Client: How does a nanobody grip a mostly helical surface where oily side chains lie among acidic and basic ones? My target is a DUF3572 family protein from Labrys.

The target sequence is: MFRQTAGQAAQKQRAEEIATSALGFIAADEDRLNGFFTATGLSPDEIRSAAAKPGFLASVLQHVLSDEESAASFAAENGLSPEDLQRTAFQLGIRWD

The starting nanobody is: QWQLVESGGGLVQAGGSLRLSCTASGFTVSDYVVGWYRQTAGNEREWVAFIWRDGITIYADSVKGRFTISRDNAKNTVYLQMNSLKPEDTAVYYCATIFKRGSLWKIYWGQGTPVTVSS

In silico complex, binder last:
């Protein structure tokens, strides 16, 4: 009945929770912070503008996933398989250019 | 010479409120982004909230609507007003700021203030 819609909403919400975990993963470690700022070219003030935009969490997760070591560490700390990460990226609309 | 000193933690019953304070010396809090984090035993620190130089705030989903970060520039102090507290909010709360030294970004942490929410 409404379970398919609830199932899709639950998957989207889980994807957002995983991306929020990626934000916490970056924001709690100086090496990860510097990697993020270097890769995006952003400063803390510019992150403020980005954080107000609907795609911010997706871009944070995309950054974590773009580096093999970061992706492996993030996945291990959160009990996530590579399939979980790919499904999360898909749910968040990450483009693969 | 830089210091961040948290205060205001303690024991409170579920549904109650606490206001944490983070007073800075050696620098001006409005020149930096300042955040609150929390940590339970055996876990990494979890981000809670940020306040940017221009006063814009952002919150983790788990605390949105219940917690409010604010800043008093005259007192060089950042606050975290915590309402509708739940047992899962039990943690040591840290304030921190992000700053640049040379070419690298650093996190300057306070000492932490413990908060216990009993059911």
């Amino acid at each position: 009945m409404f379970r398919q819609t609830a199932g899709q909403a639950a998957q989207k919400q889980r994807a957002e929770e995983i991306a929020t975990s990626a934000l916490g993963f970056i924001a709690a470690d100086e090496d990860r912070l510097n990697g993020f700022f270097t890769a995006t070219g952003l400063s803390p003030d510019e992150i403020r503008s980005a954080a107000a935009k609907p795609g911010f969490l997706a871009s944070v997760l995309q950054h974590v996933l773009s580096d093999e070591e970061s992706a492996a560490s993030f996945a291990a700390e959160n009990g996530l398989s590579p399939e979980d990460l790919q499904r999360t990226a898909f749910q968040l609309g990450i483009r693969w250019d | 010479q830089w210091q961040l000193v948290e205060s205001g933690g303690g024991l409170v019953q579920a549904g109650g409120s606490l206001r944490l304070s983070c007073t800075a010396s050696g620098f001006t809090v409005s020149d930096y982004v300042v955040g609150w984090y929390r940590q339970t035993a055996g876990n990494e620190r979890e981000w809670v909230a940020f306040i940017w130089r221009d006063g814009i705030t952002i919150y983790a989903d788990s605390v949105k609507g219940r917690f409010t970060i604010s800043r008093d520039n005259a007192k060089n102090t950042v606050y975290l007003q915590m309402n509708s507290l739940k047992p899962e909010d039990t943690a040591v709360y840290y304030c921190a700021t992000i700053f640049k030294r040379g070419s690298l970004w650093k996190i300057y942490w306070g000492q932490g203030t413990p908060v216990t929410v009993s059911s």

Consultant: Covering nonpolar surface generally helps, but stripping water from a charge is costly unless a suitable partner replaces it, so each swap has to balance the two. All structures and outcomes here are computed from models of the interface, not measured. Numbering runs sequentially along each chain, without an antibody scheme, and each mutant is compared with the baseline, the best design so far.

Client: What does I107K do in the binder's CDR3?

Consultant: Computed binding goes down. Isoleucine rests against target D29, E30 and L33, with a backbone hydrogen bond to E30, whereas the lysine mutant cannot be placed reliably. Despite the nearby acids, this spot seems to need a compact nonpolar side chain.

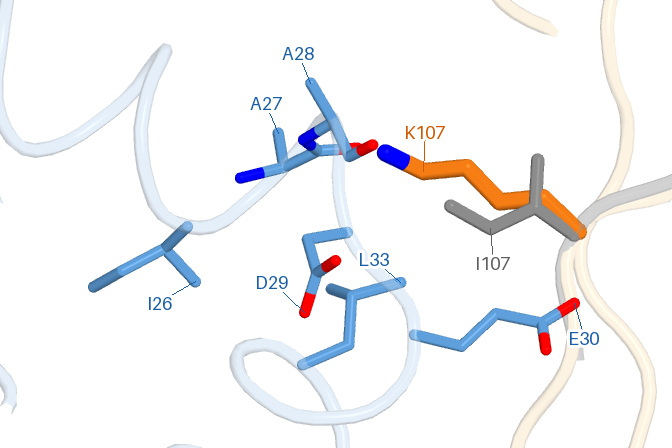
I107K is overlaid on the baseline pose, with the old side chain gray, the new one orange, and target residues including D29, E30 and L33 blue. The close-ups each come from a single predicted structure, whose polar contacts are dashed; the discussion ignores those that don't recur across predictions.

Client: And S103L, in the same loop?

Consultant: Predicted affinity falls. Serine makes no lasting contact with the target, and the leucine mutant has no dependable binding position. The contacts do not explain this loss.

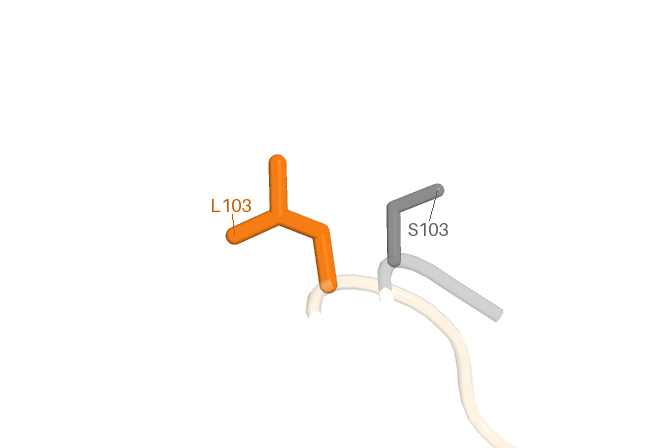
S103L is shown with no target residue close enough to draw.

Client: How does D54N fare in CDR2?

Consultant: It lowers computed binding. Aspartate lies against target R48 and forms a salt bridge with it. Asparagine has nearly the same shape but no charge, and the mutant's placement becomes uncertain, which suggests that the charge matters.

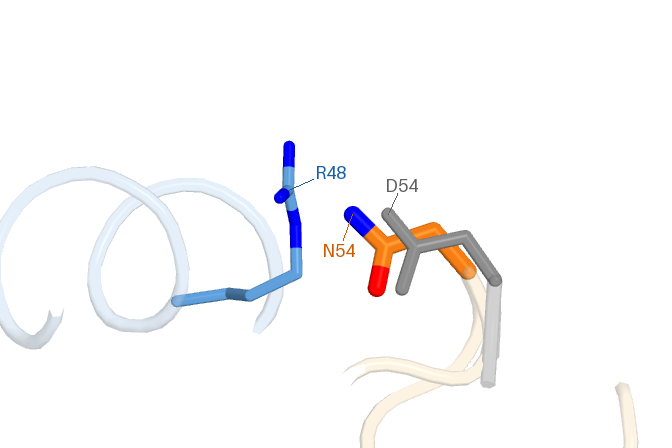
D54N is overlaid on the baseline pose beside target R48.

Client: What about W52L, also in CDR2?

Consultant: Predicted affinity drops. Tryptophan covers target I47 and R48 and donates a hydrogen bond to the backbone of P44. With leucine, no convincing complex emerges, perhaps because a smaller, branched side chain cannot span that surface.

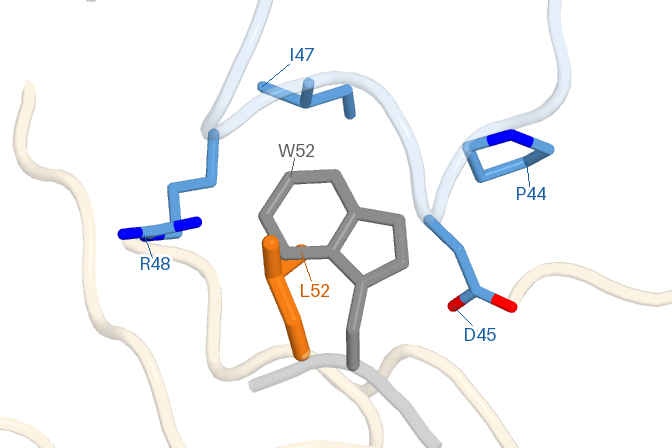
W52L appears with target P44, D45, I47 and R48.

Client: What happens with D54Q?

Consultant: Computed binding goes down. Glutamine is longer than aspartate and can form hydrogen bonds, but it cannot reproduce the salt bridge to target R48. The mutant has no settled pose, so extra reach appears to be no substitute for charge.

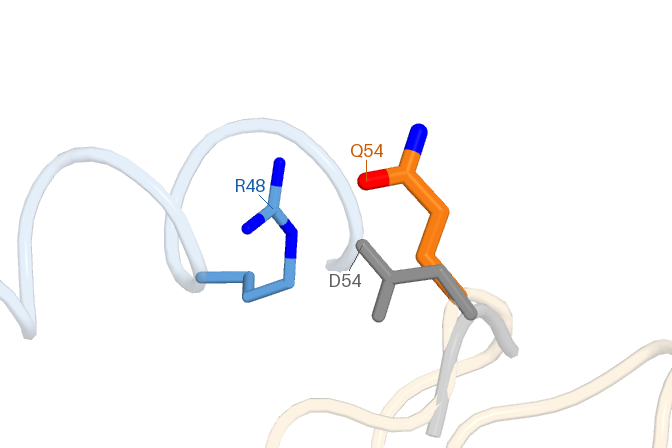
D54Q is superimposed on the baseline pose near target R48.

Client: And I56R, further along CDR2?

Consultant: The swap lowers predicted affinity. Isoleucine touches target R48, so arginine would bring one positive charge close to another. Repulsion is a plausible cause, although the mutant's geometry is too uncertain to show it.

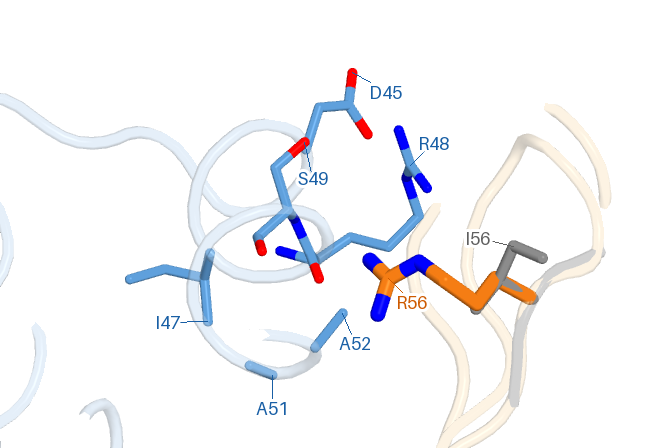
I56R is overlaid on the baseline pose near target I47, R48 and A51.

Client: What does W105F do in CDR3?

Consultant: Computed binding declines. Tryptophan sits against target F37 and P44, while its backbone hydrogen-bonds to N34. The phenylalanine mutant lacks a trustworthy pose, and its smaller ring may cover too little of this nonpolar patch.

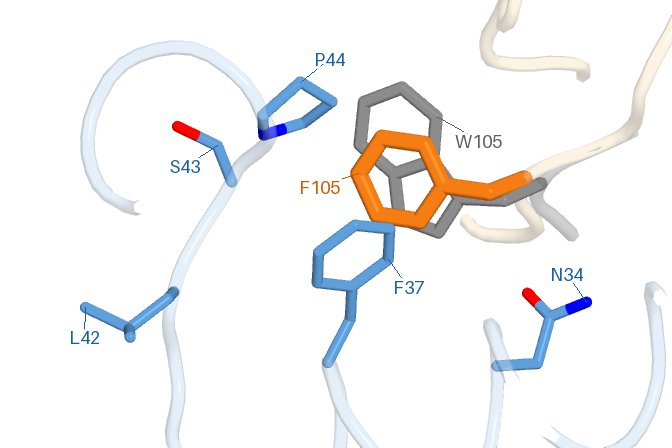
W105F is superimposed on the baseline pose among target N34, F37 and P44.

Client: How about I56E in CDR2?

Consultant: Predicted affinity rises, and this mutant becomes the baseline. Glutamate lies against target R48 as isoleucine does. No salt bridge is evident for it, but a negative charge near that arginine is probably favorable, which also fits the loss with I56R.

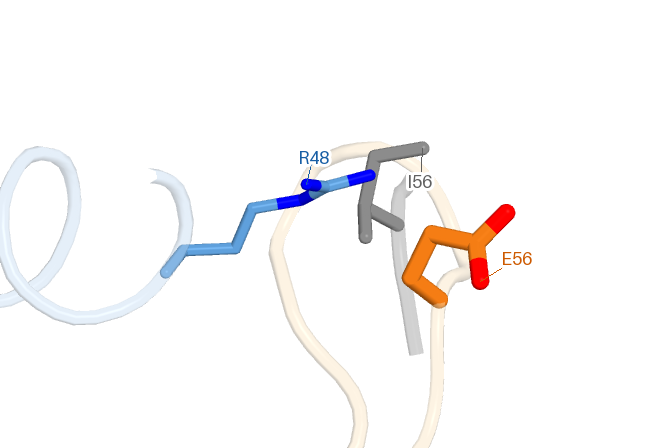
I56E is shown beside target R48.

Client: On that baseline, what does I107Y do?

Consultant: Computed binding goes down sharply. Isoleucine fits against target E30 and L33 and hydrogen-bonds to E30 through its backbone, while the tyrosine mutant cannot be positioned with confidence. The ring may be too bulky where the chains approach so closely.

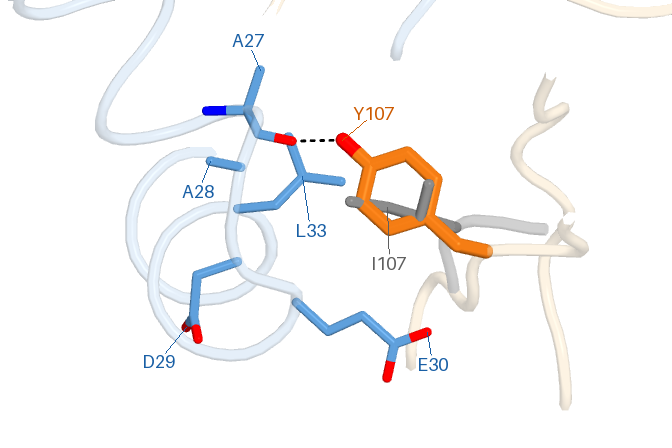
I107Y appears with target A27, A28, D29, E30 and L33.

Client: And W52F in CDR2?

Consultant: Predicted affinity is about level, so the baseline keeps tryptophan. Phenylalanine retains the contacts with target I47 and R48 but gives up P44, which binder I98 now touches. Set beside W52L, this suggests that an aromatic face is the important feature.

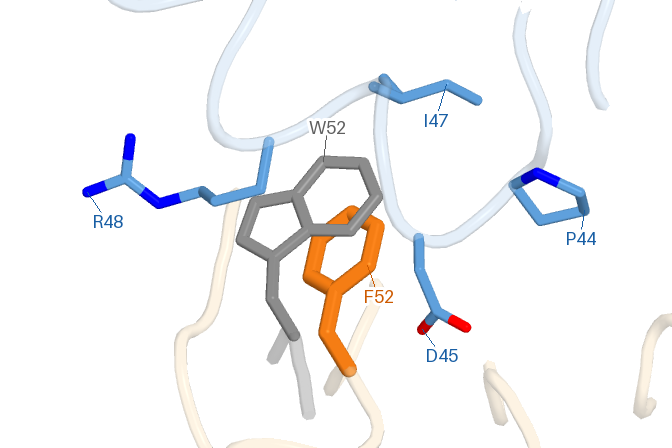
W52F is shown with target P44, D45, I47 and R48.

Client: What about I107T in CDR3?

Consultant: Predicted affinity falls steeply. Isoleucine's contacts with target E30 and L33 give way to an unresolved binding position. Threonine branches like isoleucine but is smaller and polar, so together with lysine and tyrosine it points to a need for both fit and nonpolar character.

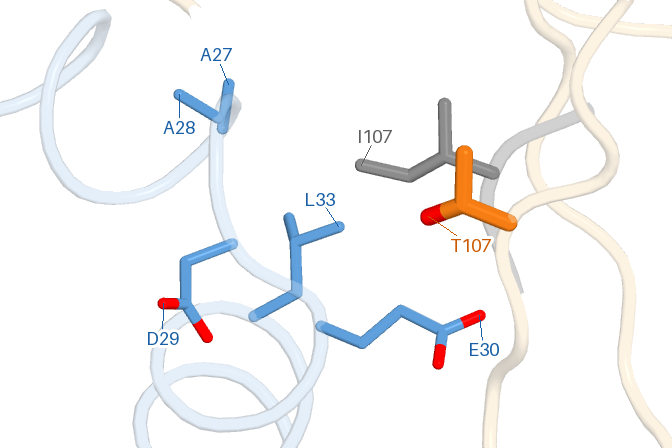
I107T appears among target residues including D29, E30 and L33.

Client: How does D54S fare in CDR2?

Consultant: There is a large drop in computed binding. Short, neutral serine cannot replace aspartate's salt bridge to target R48, and no reliable complex is predicted. Asparagine, glutamine and serine all remove the charge, making that the likely common cause.

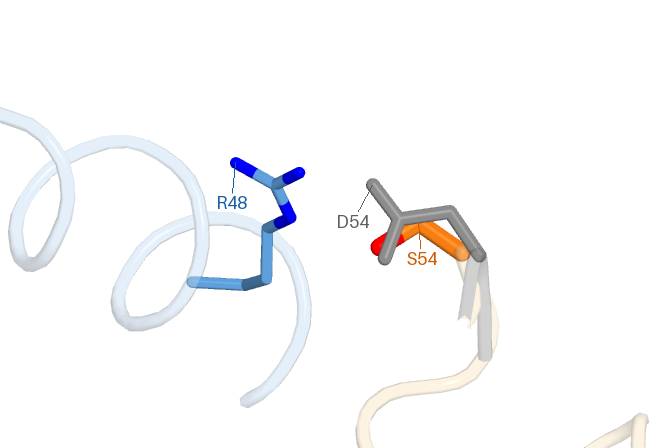
D54S is overlaid on the baseline pose next to target R48.

Client: What happens with K100Y in CDR3?

Consultant: Computed binding goes up, and the swap joins I56E in the baseline. Lysine has no consistent partner, whereas tyrosine rests on target P44. Aromatic rings pair well with proline, which may explain the gain.

Other contacts shift too. Binder W52 picks up target A51, while binder R53 loses its salt bridge to target D45, and binder L104 and W105 ease away from target N34 and S43, respectively.

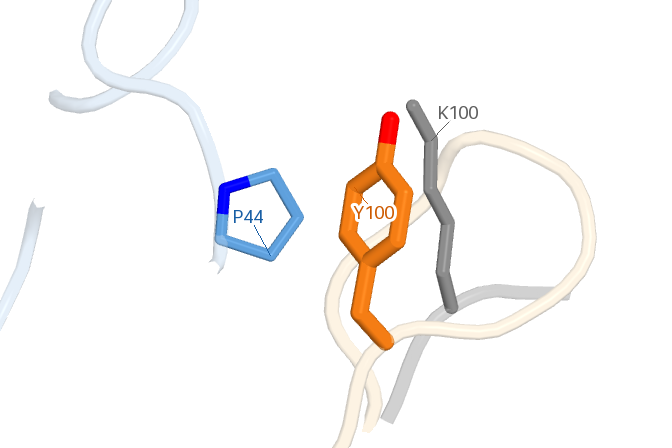
K100Y is shown beside target P44.

Client: And R53E in CDR2?

Consultant: It raises predicted affinity and is carried forward. Neither arginine nor glutamate holds a steady target contact in this background, so direct contacts do not explain the result. One possibility is that a more negative loop suits the region around target R48.

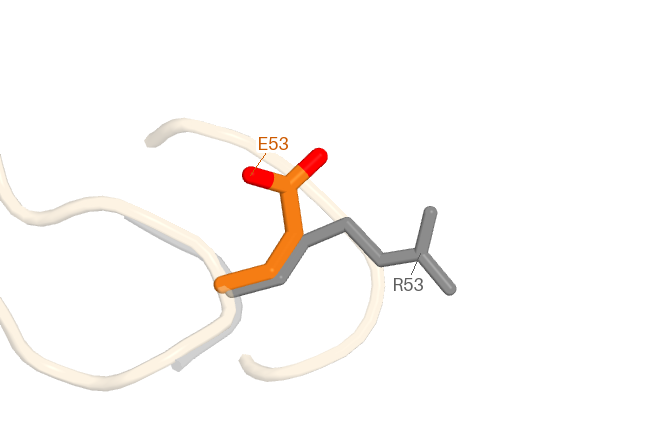
R53E is shown with no target residue near enough to include.

Client: What does L104S do in CDR3?

Consultant: Computed binding is essentially unchanged, and the baseline stays. Leucine and serine both only graze target N34, so the larger side chain apparently contributes little to the interface.

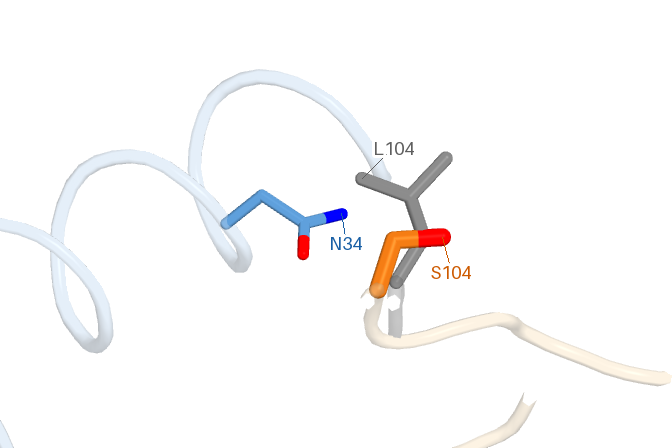
L104S appears beside target N34.

Client: What about W52L on the present baseline?

Consultant: Predicted affinity falls. Tryptophan lies against target I47, R48 and A51, but leucine holds none of them. Binder I98 also loses target L33, and a new salt bridge from binder D61 to target R14 does not make up the difference. The aromatic ring again seems necessary.

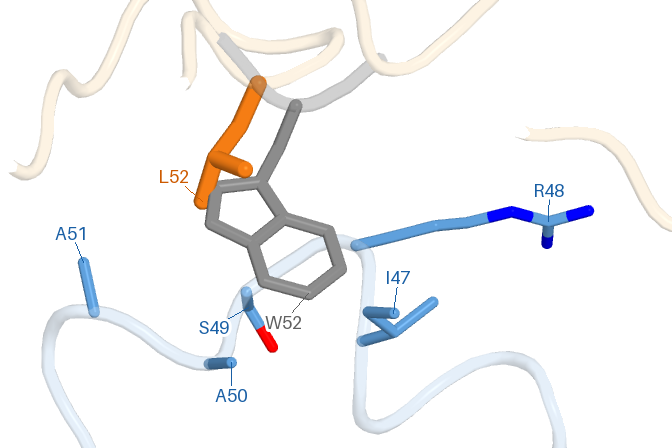
W52L is shown with target residues including I47, R48 and A51.

Client: And L104R in CDR3?

Consultant: Computed binding holds roughly steady, so leucine remains. Where leucine just brushes target N34, arginine lies against it and forms a salt bridge with target D31. The cost of desolvating and ordering a flexible side chain may cancel the benefit.

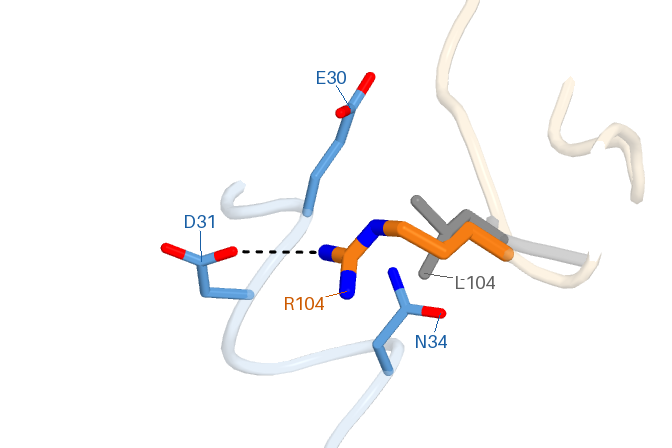
L104R appears with target E30, D31 and N34.

Client: Which design comes out best overall?

Consultant: The one carrying R53E, I56E and K100Y. Its predicted affinity is far above that of the start, though the modelled interface is only moderately confident.

Its sequence is: QWQLVESGGGLVQAGGSLRLSCTASGFTVSDYVVGWYRQTAGNEREWVAFIWEDGETIYADSVKGRFTISRDNAKNTVYLQMNSLKPEDTAVYYCATIFYRGSLWKIYWGQGTPVTVSS

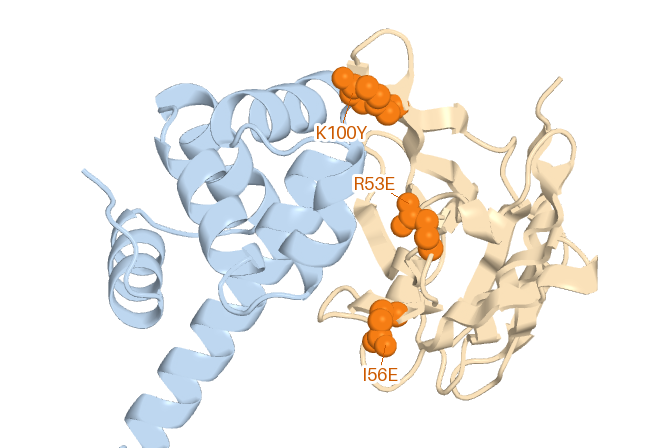
The whole final complex shows the target in pale blue and the binder in pale orange, with the side chains from R53E, I56E and K100Y as orange spheres.

Client: So what does this target want from a binder?

Consultant: The predictions favor an acidic CDR2 facing target R48. Binder D54 supplies the salt bridge, E56 lies against the same arginine, and E53 helps without a steady contact. They also favor aromatic rings over the neighboring surface: tryptophan or phenylalanine at binder position 52 against target I47 and R48, Y100 on target P44, and W105 across target F37, P44 and I47.

Binder I107 provides a compact nonpolar fit against target E30 and L33, along with a backbone hydrogen bond. Binder Y37, W47, F50 and I58 cover the patch around target L23 and A27, although no swap tests them.

The changes to avoid are neutralizing binder D54, putting a positive charge at 56, removing the ring at 52, shrinking W105, or making 107 charged, polar or bulky. Leucine at 103 is also disfavored, for unclear reasons. Position 104 tolerates quite different side chains, and even an added salt bridge there leaves predicted affinity about the same.